# Nanobody substitutions against a DnaB-like helicase

Target, a DnaB-like replicative helicase sequence from unclassified Caudoviricetes: MENRNLSNLNPVRSVYTVIGSICQDTELLRHNDCQLKPEDFMQSLHRIVFKAINNIVFNASGDRVTNITAIDIDNYLSSYPTQYKVWNEQKGYDYIQNCLEHANKETFWQSYDLLKKCLY

Starting nanobody: QVQLVETGGGLVQAGGSLRLSCATSGFTFSIRGMGWYRQAPGKERELVASISGGGLTIYADSVKGRFTISRDNAKNTISLEMNSLKPDDTAVYYCNIIRAGGRPYDNWGQGTQVTVSS

A model of the two together, with the target as the first chain:
Amino acid sequence: MENRNLSNLNPVRSVYTVIGSICQDTELLRHNDCQLKPEDFMQSLHRIVFKAINNIVFNASGDRVTNITAIDIDNYLSSYPTQYKVWNEQKGYDYIQNCLEHANKETFWQSYDLLKKCLY
Amino acid sequence: QVQLVETGGGLVQAGGSLRLSCATSGFTFSIRGMGWYRQAPGKERELVASISGGGLTIYADSVKGRFTISRDNAKNTISLEMNSLKPDDTAVYYCNIIRAGGRPYDNWGQGTQVTVSS
């Protein structure tokens, strides 16, 4: 039984760094040690954004997708009315800009480890 | 087959306005991100405005507040309203589909010339 204090073990900054770094370099998501799942993200906006990124990276046809923009995420989510409503109401564009501001490949794995702590 | 036809360019004095239009066919327009690019002589083509299938817009810093991109899914068109034009806006303007990562499709239309005189 998880309590509301788990948000203290999954700081928003770690989510920003993880998502932002992946958006700048999708090879981080493809890395064998990266075991991210939608359930690793406690907030609904973070979870639907990760689902979108994961599908764009792994289900794209044509050229290998190497980076993700807010336009890409908006395009993907626009086909899912319930998720698109959350994305718009919670200012998903601003969320992605915040993630990009915190992107850092050198601290990605540190942030990843902090994010995963709440799963224990 | 994807077709992109740009219109609306012309000669205008600095401070003036123009409205560009892009007629499209050969793809499912309503679900595609679209963008306006421009290429000045001797320079590389640059993205200046983009719009998602859902209507999210993003602008280059050089045109924010002056340019407005819009789309009409019923007519399969996008438009670029350009206000407060500057000589530096002089270029051939192209529309295209935006692929994942902000990359255009390989094929381009003829473009439409915008010339802003001082």
């Amino acid at each position: 039984m998880e309590n509301r204090n788990l948000s203290n073990l999954n700081p928003v900054r770690s989510v920003y760094t993880v998502i932002g770094s992946i958006c700048q370099d999708t090879e981080l998501l493809r890395h064998n040690d990266c075991q991210l799942k939608p359930e690793d993200f406690m907030q609904s906006l973070h979870r639907i954004v990760f689902k979108a990124i994961n599908n764009i990276v792994f289900n794209a046809s044509g050229d290998r997708v190497t980076n993700i923009t807010a336009i890409d995420i908006d395009n993907y989510l626009s086909s899912y009315p319930t998720q698109y409503k959350v994305w718009n109401e919670q200012k998903g564009y601003d969320y992605i800009q915040n993630c990009l501001e915190h992107a850092n490949k050198e601290t990605f794995w540190q942030s990843y480890d902090l994010l995963k702590k709440c799963l224990y | 087959q994807v077709q992109l036809v740009e219109t609306g360019g012309g000669l205008v004095q600095a401070g003036g306005s123009l409205r560009l239009s892009c007629a499209t066919s050969g793809f499912t327009f309503s679900i595609r991100g679209m963008g306006w690019y421009r290429q000045a002589p001797g320079k590389e083509r640059e993205l200046v405005a983009s719009i998602s299938g859902g209507g999210l817009t993003i602008y280059a810093d050089s045109v924010k507040g002056r340019f407005t991109i819009s789309r009409d899914n019923a007519k399969n068109t996008i438009s670029l309203e350009m206000n407060s034009l500057k000589p530096d806006d002089t270029a051939v303007y192209y529309c295209n589909i935006i692929r994942a990562g902000g990359r255009p499709y390989d094929n381009w239309g003829q473009g439409t010339q915008v010339t802003v005189s001082s």

Numbering is sequential along each chain, without an antibody scheme. The target site spans a loop, including Asp63, Val65 and Asn67, and helical residues, including Ile71, Asp72, Asp74, Asn75, Tyr84 and Tyr93. The nanobody's CDR2 meets the helical surface, while CDR3 reaches the loop and Asp72.

All structures and binding effects here are computed and would need experiments to confirm them. Each variant is built on and compared with the incumbent, the best design so far. Substitutions always refer to the binder.

## Ser52→Met, Gly54→Tyr, Ile58→Trp, Arg99→His

This variant is a large predicted loss, with no reliable pose. In the incumbent, Ser52 hydrogen-bonds to target Asp74, Gly54's backbone bonds to Tyr84, Ile58 rests against Ile71 and Tyr93, and Arg99 forms a salt bridge with Asp63. Added CDR2 bulk and the loss of Arg99's charge are both plausible causes.

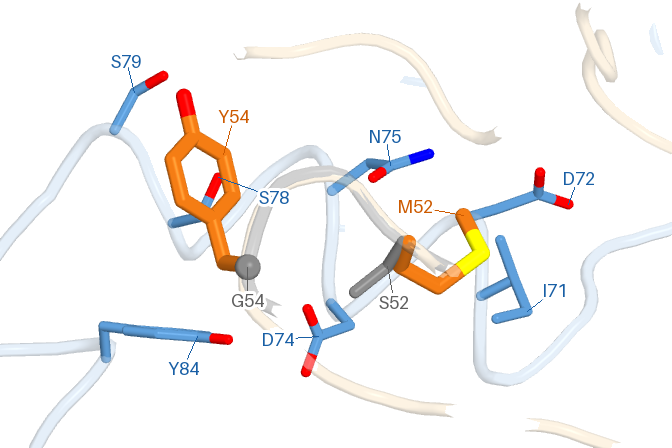
Ser52→Met and Gly54→Tyr overlaid on the incumbent's pose near target Ile71, Asp74 and Tyr84, with old side chains gray, new ones orange and target residues blue. The close-ups each come from a single predicted structure, whose polar contacts are dashed; the text goes by what most predictions agree on, which may be fewer bonds.

## Leu56→Tyr, Gly101→Ser, Gly102→Val, Arg103→Lys

A large predicted loss follows, and placement becomes uncertain. Leu56 originally lies against target Ala70, Ile71, Asp74 and Tyr93, while Gly101's backbone bonds to Asn67 and Asp72. Gly102 and Arg103 only graze the loop. Tyrosine may crowd the helical surface, or replacing the glycines may distort CDR3.

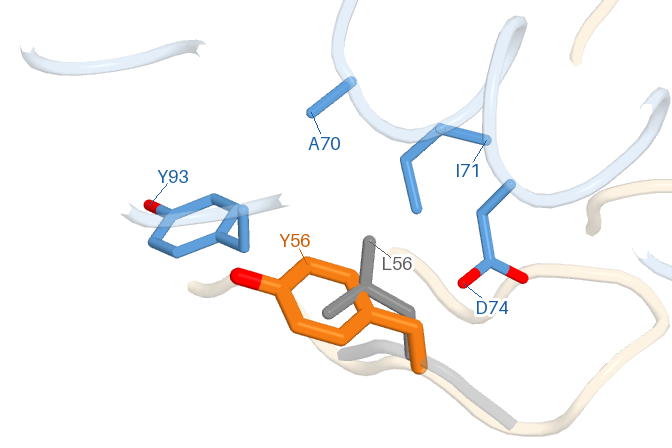
Leu56→Tyr overlaid on the incumbent's pose beside target Ala70, Ile71, Asp74 and Tyr93.

## Asp106→Asn

Predicted binding is essentially unchanged, and the incumbent stays. Neither side chain at this CDR3 position holds a steady target contact, so its charge appears unimportant here.

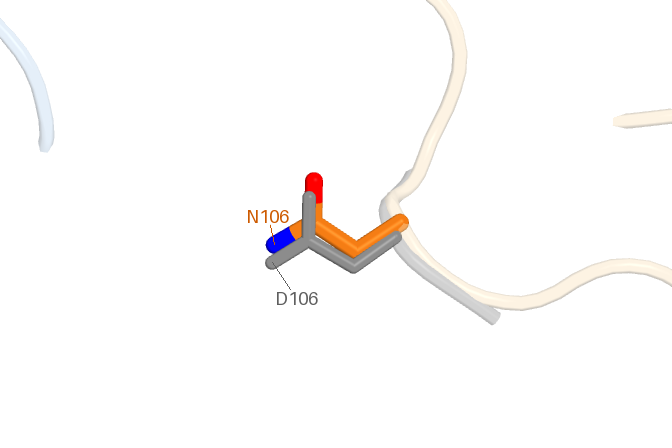
Asp106→Asn, with no target residue near enough to draw.

## Gly33→Glu, Ile58→Thr

The pair brings a large predicted loss and no dependable pose. Glutamate adds bulk and charge in CDR1, where Gly33 brushes target Asn75. Threonine offers less hydrophobic surface to Ile71 and Tyr93. Either could be responsible.

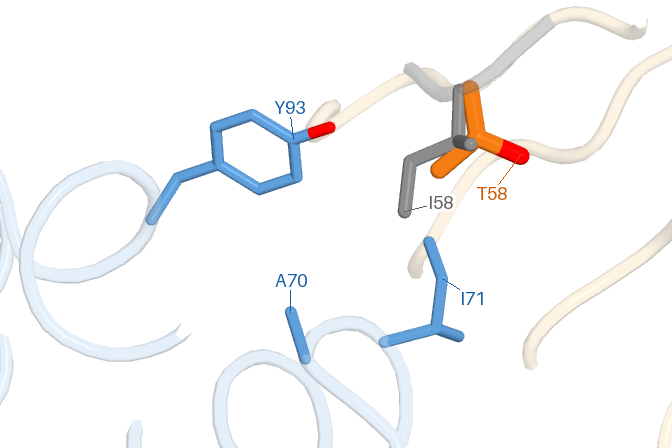
Ile58→Thr overlaid on the incumbent's pose near target Ile71 and Tyr93.

## Gly54→Arg

Alone, this substitution causes a large predicted loss, leaving the binding geometry unresolved. Gly54 bonds to target Tyr84 through its backbone, and this CDR2 turn may need glycine's small size or conformational freedom.

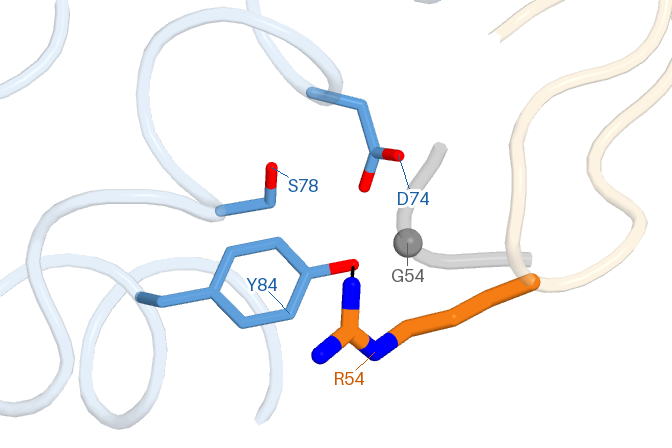
Gly54→Arg near target Asp74, Ser78 and Tyr84.

## Ser52→Tyr, Leu56→Ile, Ile58→Leu, Gly101→Thr

The result is a large predicted loss without a trustworthy pose. Positions 56 and 58 remain hydrophobic, but tyrosine and threonine add bulk where Ser52 bonds to target Asp74 and Gly101 to Asn67 and Asp72. Those are likelier culprits, though neither is isolated.

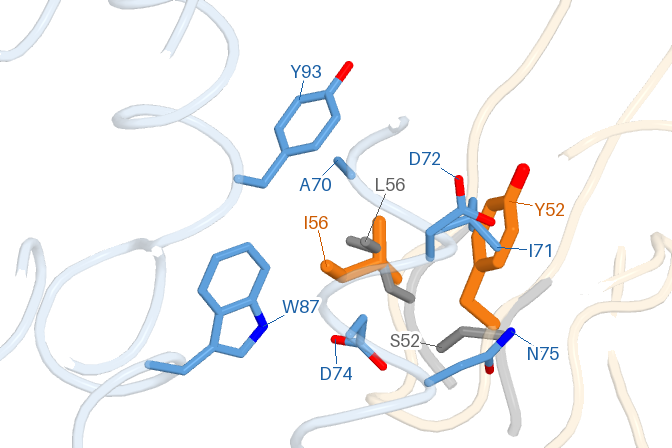
Leu56→Ile and Ser52→Tyr overlaid on the incumbent's pose near target Ile71, Asp74 and Tyr93.

## Ile98→Leu, Ala100→Ile

A predicted gain makes this variant the incumbent. In CDR3, Ala100 packs only against target Val65, whereas Ile100 also reaches Ile56 and Asp72. Leu98 lightly touches Ile71, where Ile98 has no steady contact. Fuller hydrophobic packing at position 100 is the likely explanation, although both substitutions may contribute.

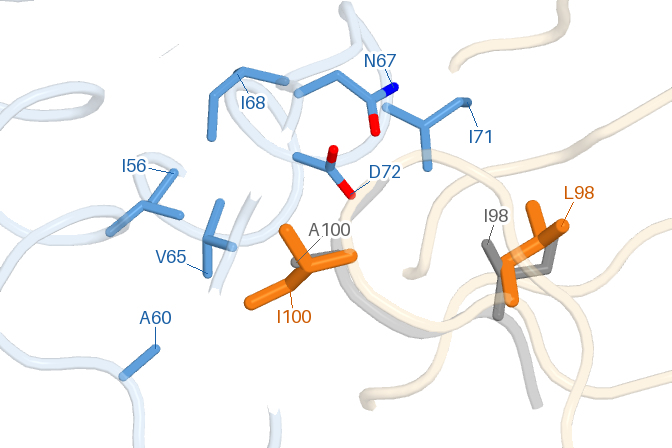
Ala100→Ile and Ile98→Leu among target Ile56, Val65, Ile71 and Asp72.

## Gly54→Arg, Ile58→Leu

Together these give a large predicted loss and no settled pose. Gly54 now only skims target Asp74, Asn75 and Tyr84, while Ile58 still packs against Ile71 and Tyr93. Arginine's earlier result makes it more suspect than the conservative leucine.

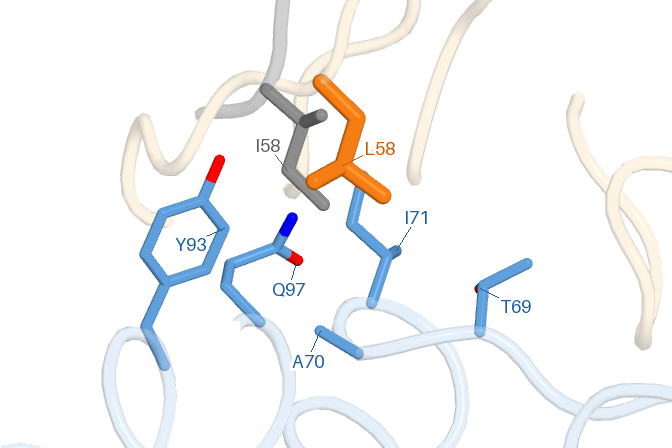
Ile58→Leu beside target Ile71 and Tyr93.

## Gly33→Ala, Ser52→Leu, Ile100→Ser, Arg103→Gly

This combination is a large predicted loss and cannot be placed reliably. Leucine lacks Ser52's hydroxyl for target Asp74, and serine is too short to match Ile100's packing against Ile56 and Val65. Gly33 and Arg103 make only glancing contacts, so their replacements seem less likely causes.

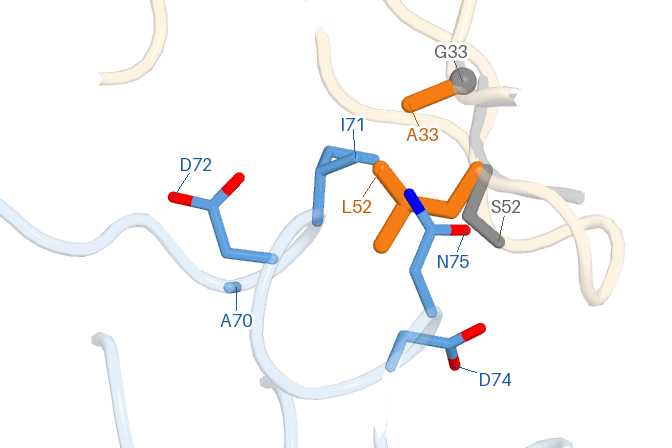
Ser52→Leu and Gly33→Ala overlaid on the incumbent's pose near target Ile71, Asp74 and Asn75.

## Gly53→Ala, Gly101→Thr

The predicted loss is large, with no convincing pose. Both glycines form backbone hydrogen bonds, Gly53 to target Asn75 and Gly101 to Asn67 and Asp72. Every variant replacing Gly101 so far fares poorly, suggesting little room there, but each carries other substitutions.

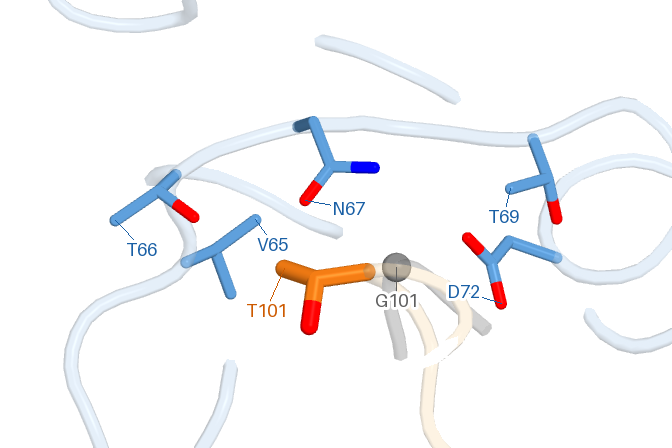
Gly101→Thr overlaid on the incumbent's pose near target Asn67, Thr69 and Asp72.

## Gly54→Arg with Leu98 and Ile100 present

On this incumbent, arginine alone gives a plain predicted loss. The variant keeps a pose, with Arg54 lying against target Ser78 and Tyr84. That is more contact than glycine makes, so the contacts do not explain the loss; strain in the turn might.

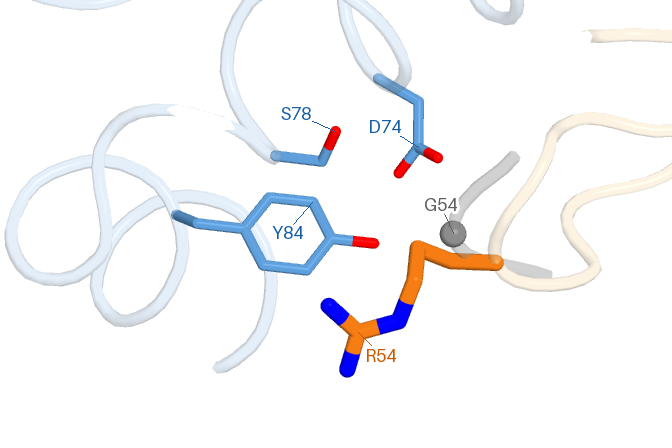
Gly54→Arg beside target Asp74, Ser78 and Tyr84.

## Gly54→Glu

Glutamate produces a large predicted loss and an uncertain pose. Repulsion from target Asp74 could contribute, but because both charges fare badly, a need for glycine's size or flexibility is the better inference.

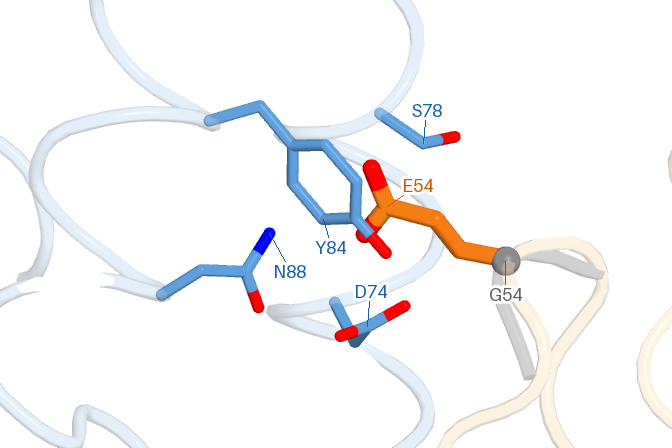
Gly54→Glu overlaid on the incumbent's pose near target Asp74, Ser78 and Tyr84.

## Ser52→Phe, Leu56→His

A large predicted loss results, again without a reliable pose. Phenylalanine cannot supply Ser52's hydrogen bond to target Asp74, and the two rings may crowd each other over Ile71.

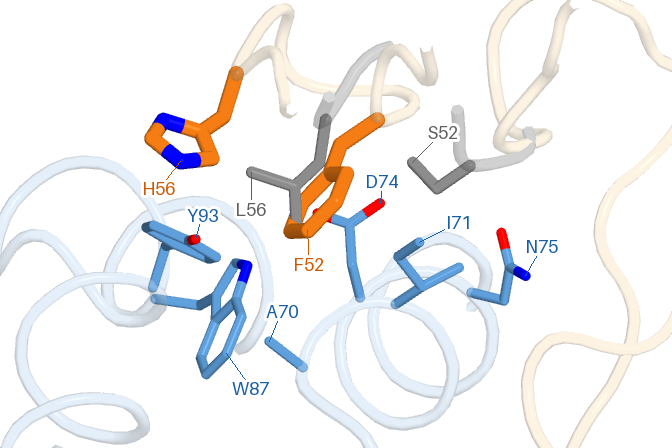
Ser52→Phe and Leu56→His overlaid on the incumbent's pose near target Ile71, Asp74 and Tyr93.

## Ile31→Asp, Gly33→Ala, Gly53→Lys, Ile58→Leu

These four yield a predicted gain and are carried forward. Lys53 keeps the backbone bond to target Asn75, adds packing against it, and hydrogen-bonds to Ser79. Leu58 preserves contact with Ile71 and Tyr93, Ala33 brushes Ile71 and Asn75, and Leu98 now packs against Ile71. Position 31 has no steady contact before or after.

Lysine's reach is a plausible but unisolated source of the gain. Ala33 and Leu58, both present in earlier losses, are evidently tolerated here.

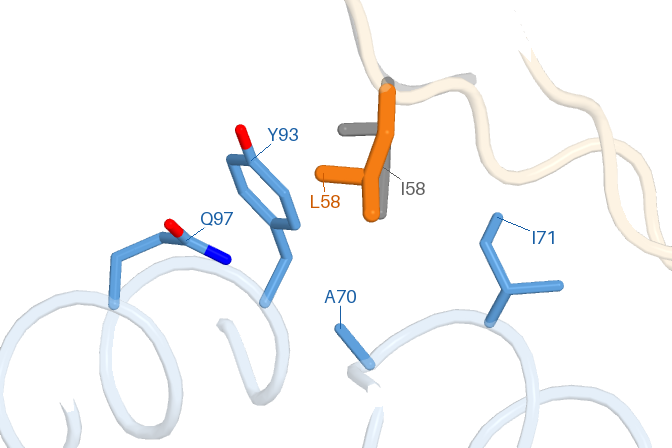
Ile58→Leu beside target Ala70, Ile71 and Tyr93.

## Leu56→Gly

Removing this side chain is a predicted gain, and the variant becomes the incumbent. Leu56's packing against target Ala70, Ile71, Asp74 and Tyr93 dwindles to faint contact with the last three, and Leu98 loses its packing against Ile71. The contacts do not account for the improvement; glycine may let CDR2 settle with less strain.

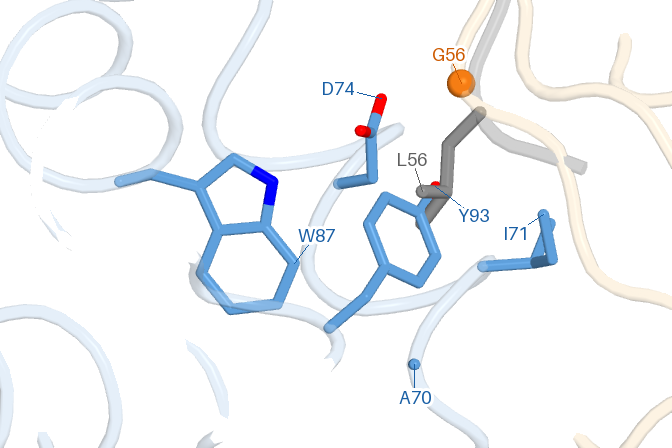
Leu56→Gly near target Ala70, Ile71, Asp74 and Tyr93.

## Ser52→Val, Gly54→Lys

This pair is a large predicted loss. Val52 lies against target Asp74 and Asn75 but gives up serine's hydrogen bond and Ile71 packing. Lys54 meets Ser78, where glycine only grazes Asp74 and Tyr84, and binder Ser50 loses its packing against Ile71. The new contacts apparently cannot compensate, and either substitution may be responsible.

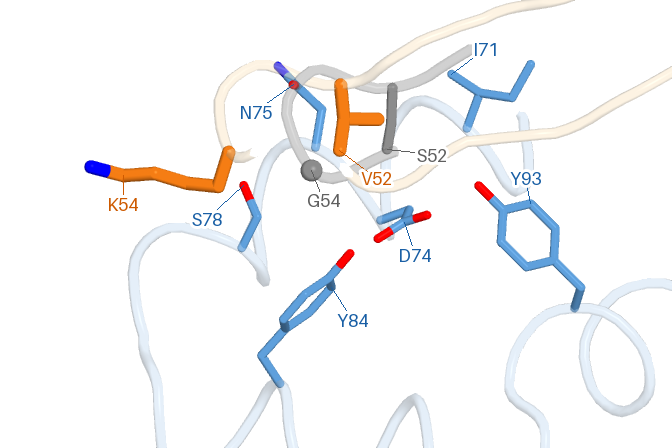
Ser52→Val and Gly54→Lys near target Ile71, Asp74, Asn75 and Ser78.

## The resulting design

The best design overall is the Leu56→Gly variant, a large predicted gain over the start with a confidently modelled interface. It also carries Ile31→Asp, Gly33→Ala, Gly53→Lys, Ile58→Leu, Ile98→Leu and Ala100→Ile.

Final nanobody: QVQLVETGGGLVQAGGSLRLSCATSGFTFSDRAMGWYRQAPGKERELVASISKGGGTLYADSVKGRFTISRDNAKNTISLEMNSLKPDDTAVYYCNILRIGGRPYDNWGQGTQVTVSS

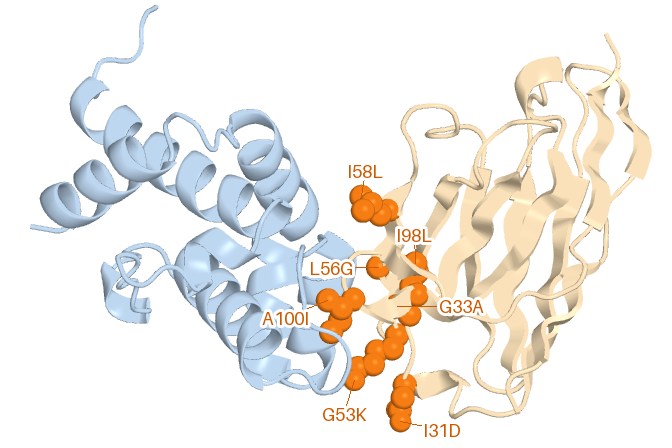
The final complex, with the target pale blue, the binder pale orange and side chains differing from the start as orange spheres.

## What the target asks of a binder

In CDR2, the predictions favor small residues against target Ile71: Ser50, and Ser52 with its hydroxyl bonded to Asp74. They also favor a long polar Lys53 reaching Asn75 and Ser79, an aliphatic residue at 58 against Ile71 and Tyr93, and glycine at 54 and 56.

In CDR3, the favored arrangement pairs Arg99's positive charge with target Asp63, packs hydrophobic Ile100 against Ile56 and Val65, and keeps Gly101's backbone bonded to Asn67 and Asp72.

The predictions argue most directly against charged side chains at 54. Larger residues at 52 and 101, and rings at 56, also accompany losses, though only in combinations. Extra contact alone is a poor guide, as Arg54 and Gly56 show.